The target is the water-soluble carotenoid protein from Pleurocapsales.

Target sequence: MINSSLQIAGITNPTILDYFNTINQEEFIETANLFNENGVLYAPFESPLEGKQAIASYLEKEAKDMKLEPKQGISENLADNLELIKVTGKVHTSLFSVNVRWEFTINSSQQLEAVKIKLLASPQELLKLNVKAN

Starting nanobody, numbered sequentially: QVQLVESGGGVVQAGGSLRLSCAASGSLAGVTLAAWYRQAPGNVRRLVAAIILDPMQINYEDSVRGRFTISRDNAENTVSLQMNSLKPEDTAIYYCNVAKLSLKKGVLDQSWGQGTQVTVSS

All structures and effects on binding described here come from computation, not from experiment.

## Trial 1: I52R

Ile52, in the binder's CDR2, rests against the target's Phe45 and Pro123. With arginine there, the design ranks far worse than the starting nanobody, which remains the incumbent. The variant cannot be placed reliably on the target, probably because a long, charged side chain suits these nonpolar rings poorly.

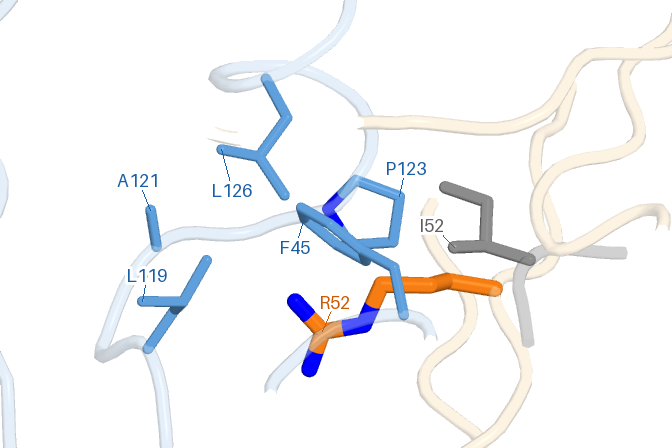
I52R near target Phe45 and Pro123, with the old side chain gray, the new one orange and target residues blue. These views use one predicted model apiece and draw its polar contacts as dashes; the text goes by what most predictions agree on, which may be fewer bonds.

## Trial 2: G106D

The binder's Gly106, in CDR3, has no consistent contact with the target. Aspartate ranks worse and leaves the binding mode uncertain. Contacts do not explain this, though the loop may need glycine's flexibility.

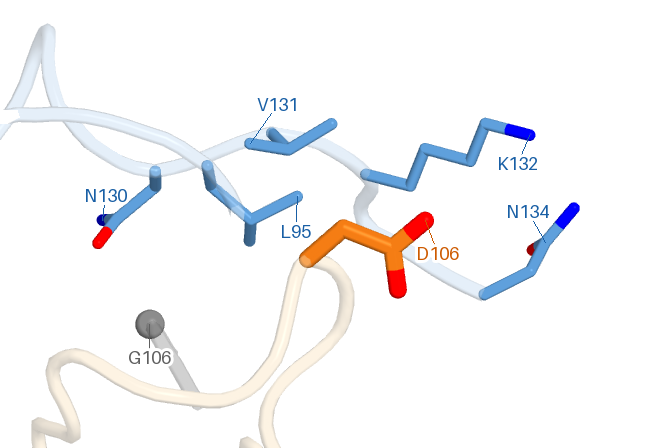
G106D overlaid on the incumbent's pose, near target Leu95, Asn130 and Val131.

## Trial 3: V107I

Val107, in CDR3, lies against target Asn130. Isoleucine ranks about the same and is not kept. It touches target Leu127 instead, while binder Asp54 gains contact with target Phe45. Trading one branched, nonpolar side chain for another seems to matter little here.

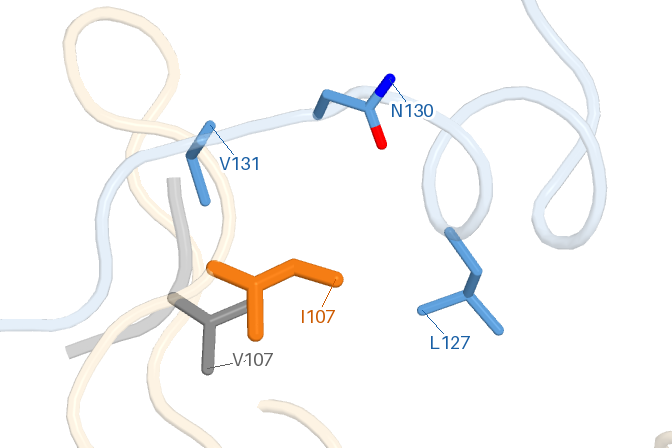
V107I with target Leu127, Asn130 and Val131.

## Trial 4: I52A+L101V+L103E

Ile52 and CDR3's Leu101 both touch target Phe45, while Leu103 sits against target Met66, Phe96 and Leu119. The variant is expected to be a weaker binder, and its placement is unreliable. Shrinking two hydrophobic side chains and charging a third plausibly erodes the nonpolar contact, though the swaps cannot be judged separately.

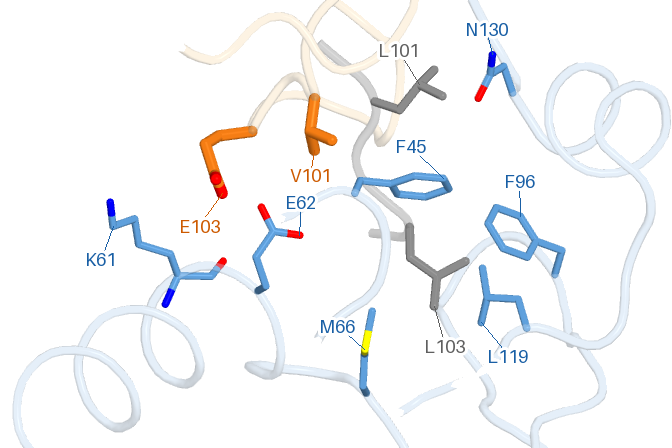
L103E and L101V overlaid on the incumbent's pose, near target Phe45, Met66, Phe96 and Leu119.

## Trial 5: L53I+N59L+G106N

In CDR2, Leu53 grazes target Phe45, and Asn59 lies against target Pro123 and Gln124, hydrogen-bonding to the latter. Gly106 has no regular partner. This combination ranks far worse, with no dependable model of the complex. Leucine cannot make asparagine's side-chain hydrogen bond, one possible cause among the three swaps.

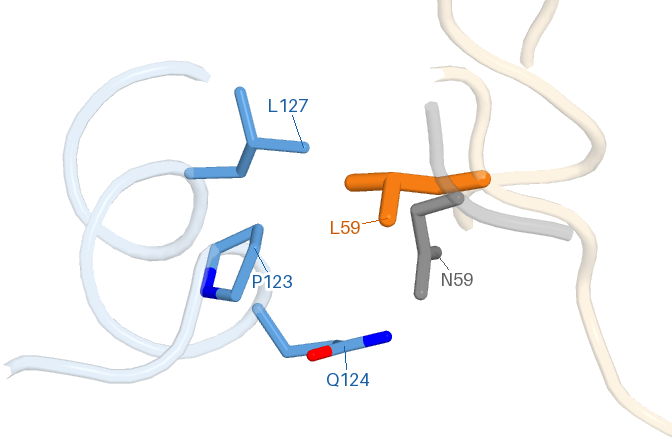
N59L with target Pro123, Gln124 and Leu127.

## Trial 6: V107Q

Glutamine replaces Val107, the binder's contact with target Asn130. The ranking is essentially unchanged, and the incumbent stays.

Gln107 only brushes target Asn130 and Lys132, and the binder shifts. Its Asp54 gains a salt bridge to target Lys118 but loses a backbone hydrogen bond to Phe45. Binder Leu33 and Lys104 gain contacts, while Leu101 and Leu103 lose some. These changes may roughly cancel.

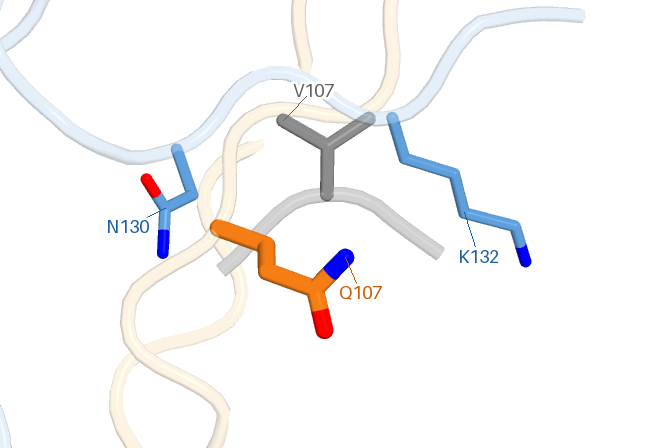
V107Q with target Asn130 and Lys132.

## Trial 7: T32I+L53Y+K104L

CDR1's Thr32 touches target Phe45, which Leu53 just reaches. CDR3's Lys104 skims a largely charged target stretch that includes Glu62 and Asp65. A much weaker binder is expected from these swaps, and no trustworthy pose emerges. Crowding around Phe45 or losing a positive charge near acidic residues could be responsible.

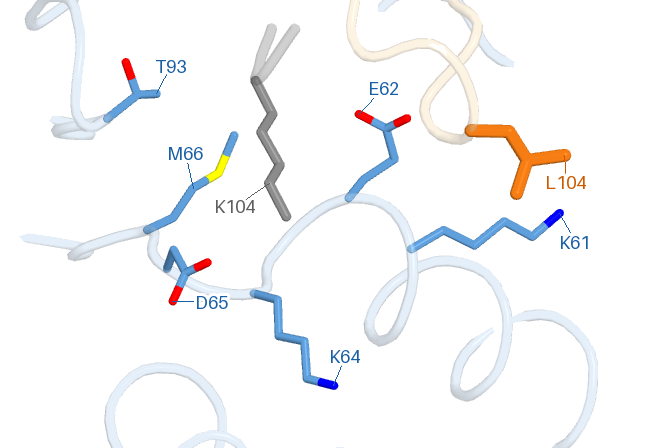
K104L overlaid on the incumbent's pose, near target Lys61, Glu62, Lys64 and Asp65.

## Trial 8: L53F+N59L+L103G

Leu53 borders target Phe45, Asn59 hydrogen-bonds to target Gln124, and Leu103 meets target Met66, Phe96 and Leu119. Together the swaps rank far worse, leaving the binder's position unresolved. Glycine removes the leucine side chain from a hydrophobic patch, a likely cost, although N59L also featured in trial 5's large drop.

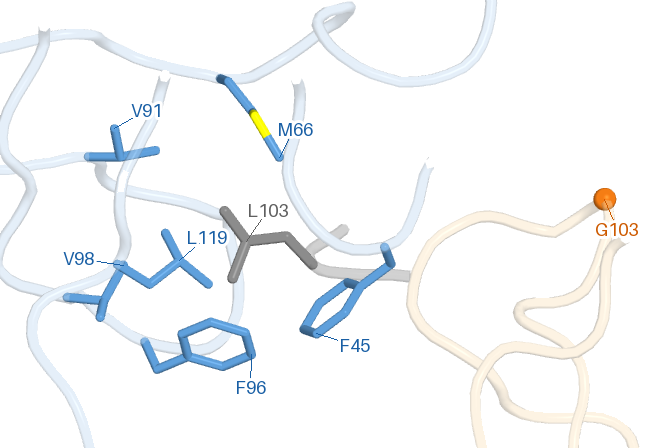
L103G overlaid on the incumbent's pose, near target Met66, Phe96 and Leu119.

## Trial 9: D54E

Asp54, in CDR2, makes a backbone-to-backbone hydrogen bond with target Phe45 and leans on target Glu46. With glutamate, the design is expected to be a much stronger binder and becomes the incumbent.

Glu54 keeps both interactions and also rests against Phe45. The extra methylene may improve the fit while preserving the charge. Yet Asp54 gained a Phe45 contact in trial 3 without benefit, so that contact alone does not explain so large a gain.

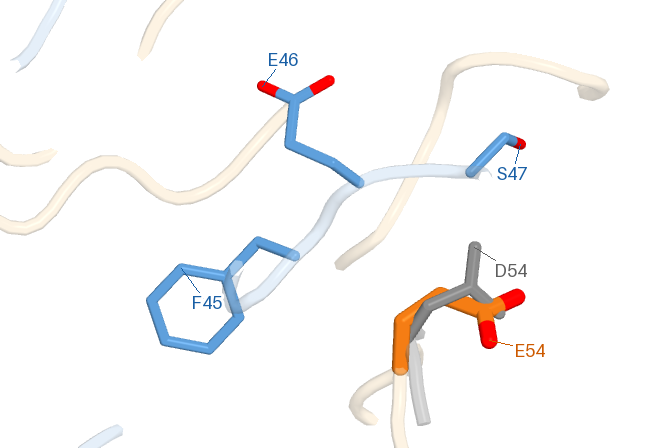
D54E with target Phe45, Glu46 and Ser47.

## Trial 10: L101F

In the new incumbent, Leu101 touches target Phe45 and Leu129. Phenylalanine ranks far worse. It keeps both partners and adds target Leu126, but the binder shifts. The rigid ring probably fits less well than leucine, despite reaching more of the target.

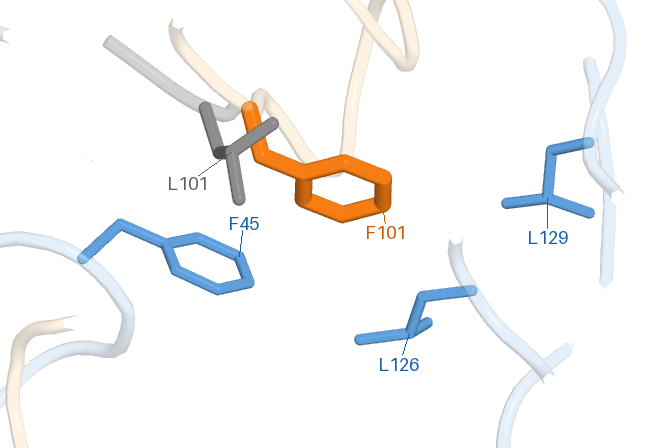
L101F with target Phe45, Leu126 and Leu129.

## Trial 11: T32F+N97R+S102N

Thr32 adjoins target Phe45, while CDR3's Asn97 and Ser102 hydrogen-bond to target Asn130 and Glu62, respectively. The triple swap ranks far worse and yields no credible placement. All three replacements are larger, so crowding or disrupted hydrogen bonds may contribute.

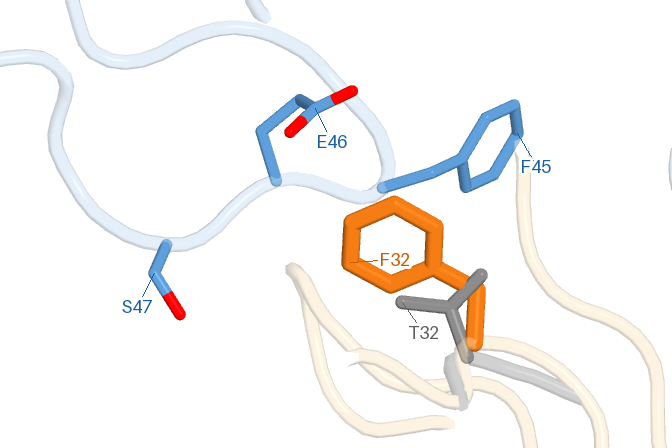
T32F overlaid on the incumbent's pose, near target Phe45, Glu46 and Ser47.

## Trial 12: Q57Y+S102I+L103T

CDR2's Gln57 touches target Pro123, and Ser102 bonds to target Glu62. Leu103 now contacts target Phe45, Met66, Phe96 and Leu119, with its backbone hydrogen-bonded to Thr93. The result is expected to be a far weaker binder, of uncertain orientation. Isoleucine lacks serine's hydroxyl and threonine offers less nonpolar surface than leucine, either of which could matter.

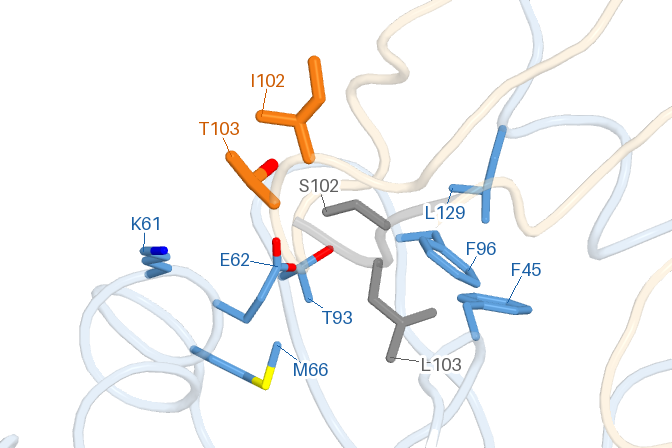
L103T and S102I overlaid on the incumbent's pose, near target Phe45, Glu62, Met66 and Phe96.

## Trial 13: Q57V+L101F+K104R

Gln57 sits against target Pro123, Leu101 against Phe45 and Leu129, and Lys104 against Glu62. This set ranks worse than the incumbent.

Val57 retains Pro123, Phe101 additionally reaches target Phe96, Leu119 and Leu126, and Arg104 forms a salt bridge with target Asp65. The binder shifts and gains other contacts, but Glu54 loses its backbone bond to Phe45 and its contact with Glu46, and Ser102 loses its bond to Glu62. Those losses may outweigh the additions.

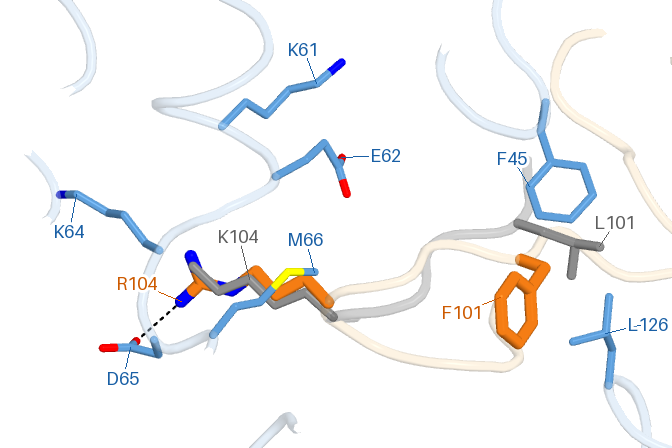
K104R and L101F with target Phe45, Glu62, Asp65 and Leu126.

## Trial 14: E54N+K104E+G106Y

Glu54 engages target Phe45 and Glu46, Lys104 touches target Glu62, and Gly106 lightly meets target Leu95 and Leu129. The variant ranks far worse.

Asn54 preserves the glutamate's contacts. Tyr106 lies against target Phe96, Leu126 and Leu129 and hydrogen-bonds to the backbone of Leu126 and Leu127, while binder Leu103 loses Phe45. Glu104 touches target Glu62 and Met66 and brings negative charge close to Asp65. Repulsion is a plausible cause, but this trial does not isolate it.

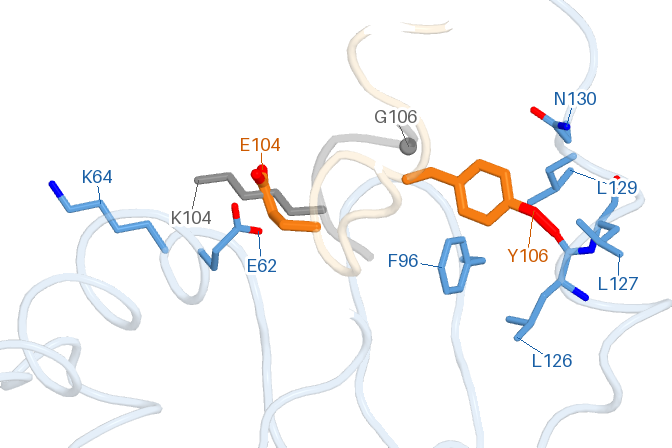
K104E and G106Y with target Glu62, Phe96, Leu126 and Leu129.

## Trial 15: L101Y

Tyrosine replaces Leu101, which contacts target Phe45 and Leu129. The expectation is a much weaker binder. Tyr101 keeps Phe45, loses Leu129, and both touches target Leu126 and hydrogen-bonds to its backbone. As with phenylalanine, an aromatic ring seems too bulky or rigid here.

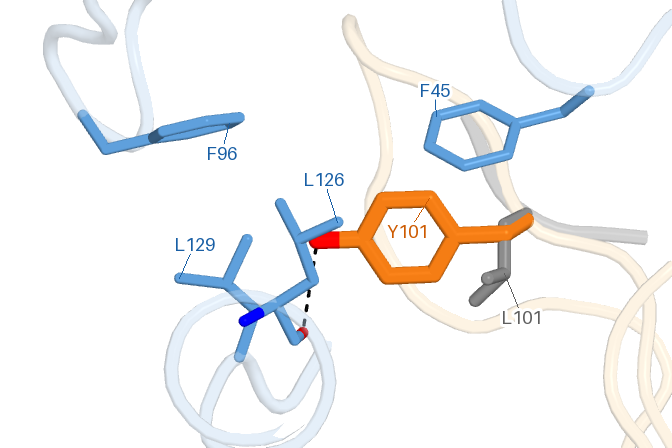
L101Y with target Phe45, Leu126 and Leu129.

## Trial 16: S102P

The binder's Ser102 hydrogen-bonds to target Glu62. Proline ranks far worse, and the complex cannot be modelled reliably. With neither a hydroxyl nor a backbone NH to donate, proline probably forfeits that bond and may also distort CDR3.

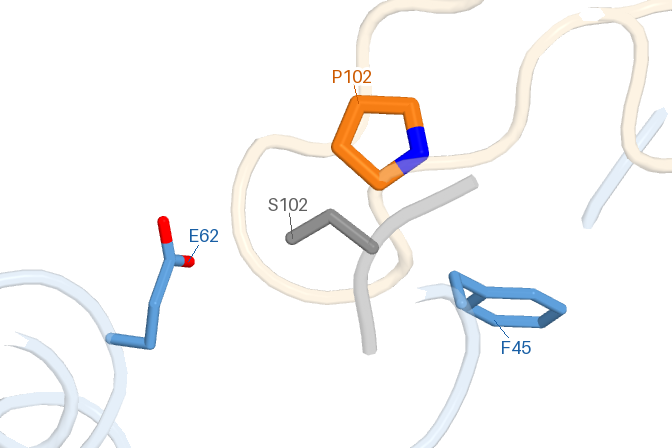
S102P with target Phe45 and Glu62.

## Trial 17: T32S+K105Y+V107A

Thr32 touches target Phe45, CDR3's Lys105 grazes target Leu95, and Val107 meets target Asn130. The design ranks better, and all three swaps join the incumbent.

Ser32 still touches Phe45, Tyr105 hydrogen-bonds to the backbone of target Lys61, and Ala107 has no lasting contact. The new bond may help, but the gain belongs to the group.

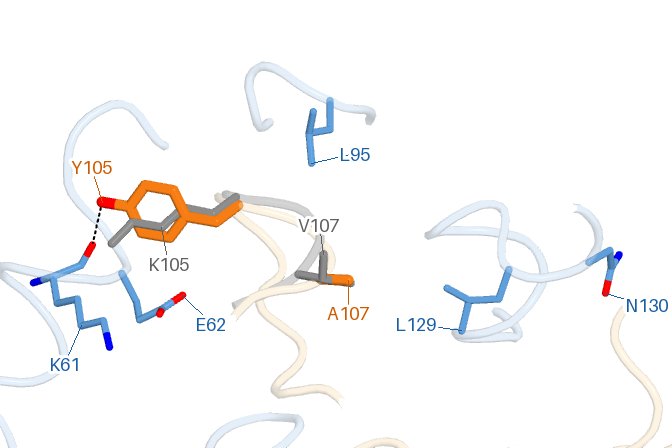
K105Y and V107A with target Lys61, Leu95 and Asn130.

## The resulting design

The best design overall carries T32S+D54E+K105Y+V107A. It ranks far better than the start, and its interface is predicted with confidence.

Final sequence: QVQLVESGGGVVQAGGSLRLSCAASGSLAGVSLAAWYRQAPGNVRRLVAAIILEPMQINYEDSVRGRFTISRDNAENTVSLQMNSLKPEDTAIYYCNVAKLSLKYGALDQSWGQGTQVTVSS

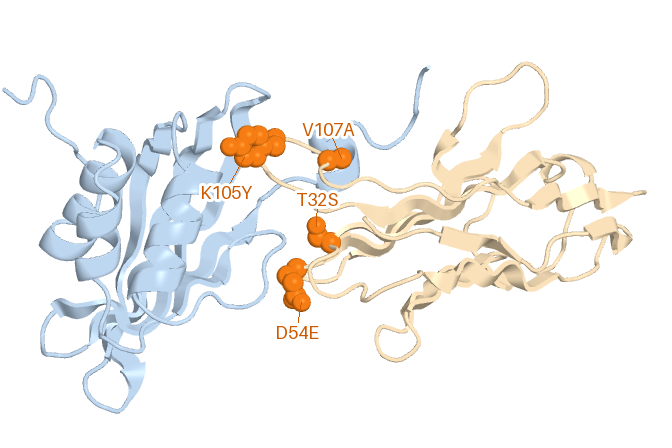
The whole final complex, with the target pale blue, the binder pale orange and side chains that differ from the start as orange spheres.

## What this target wants

The predictions favor a binder that surrounds target Phe45, using Ser32, Ile52, Leu101 and Leu103. Aliphatic side chains appear to suit the last three, with Ile52 extending to target Pro123 and Leu103 to Phe96 and Leu119. Glutamate at binder position 54, whose backbone bonds to Phe45, gives the clearest single gain.

Hydrogen bonds border this core: binder Asn59 to target Gln124, Ser102 to Glu62, and Lys104 and Tyr105 to the backbone of Lys64 and Lys61. Framework residues, including Tyr37, Arg45 and Leu47, hold the target's Leu129–Lys132 loop, though no trial tests them. Binder position 107 seems tolerant.

Single swaps argue against arginine at binder position 52, aromatic rings at 101, proline at 102 and aspartate at 106. Combined swaps suggest, less firmly, avoiding bulk at 32, leucine at 59, small or charged residues at 103 and negative charge at 104. The predictions appear to favor preserving the fit around Phe45 and the bordering hydrogen bonds over simply adding contacts.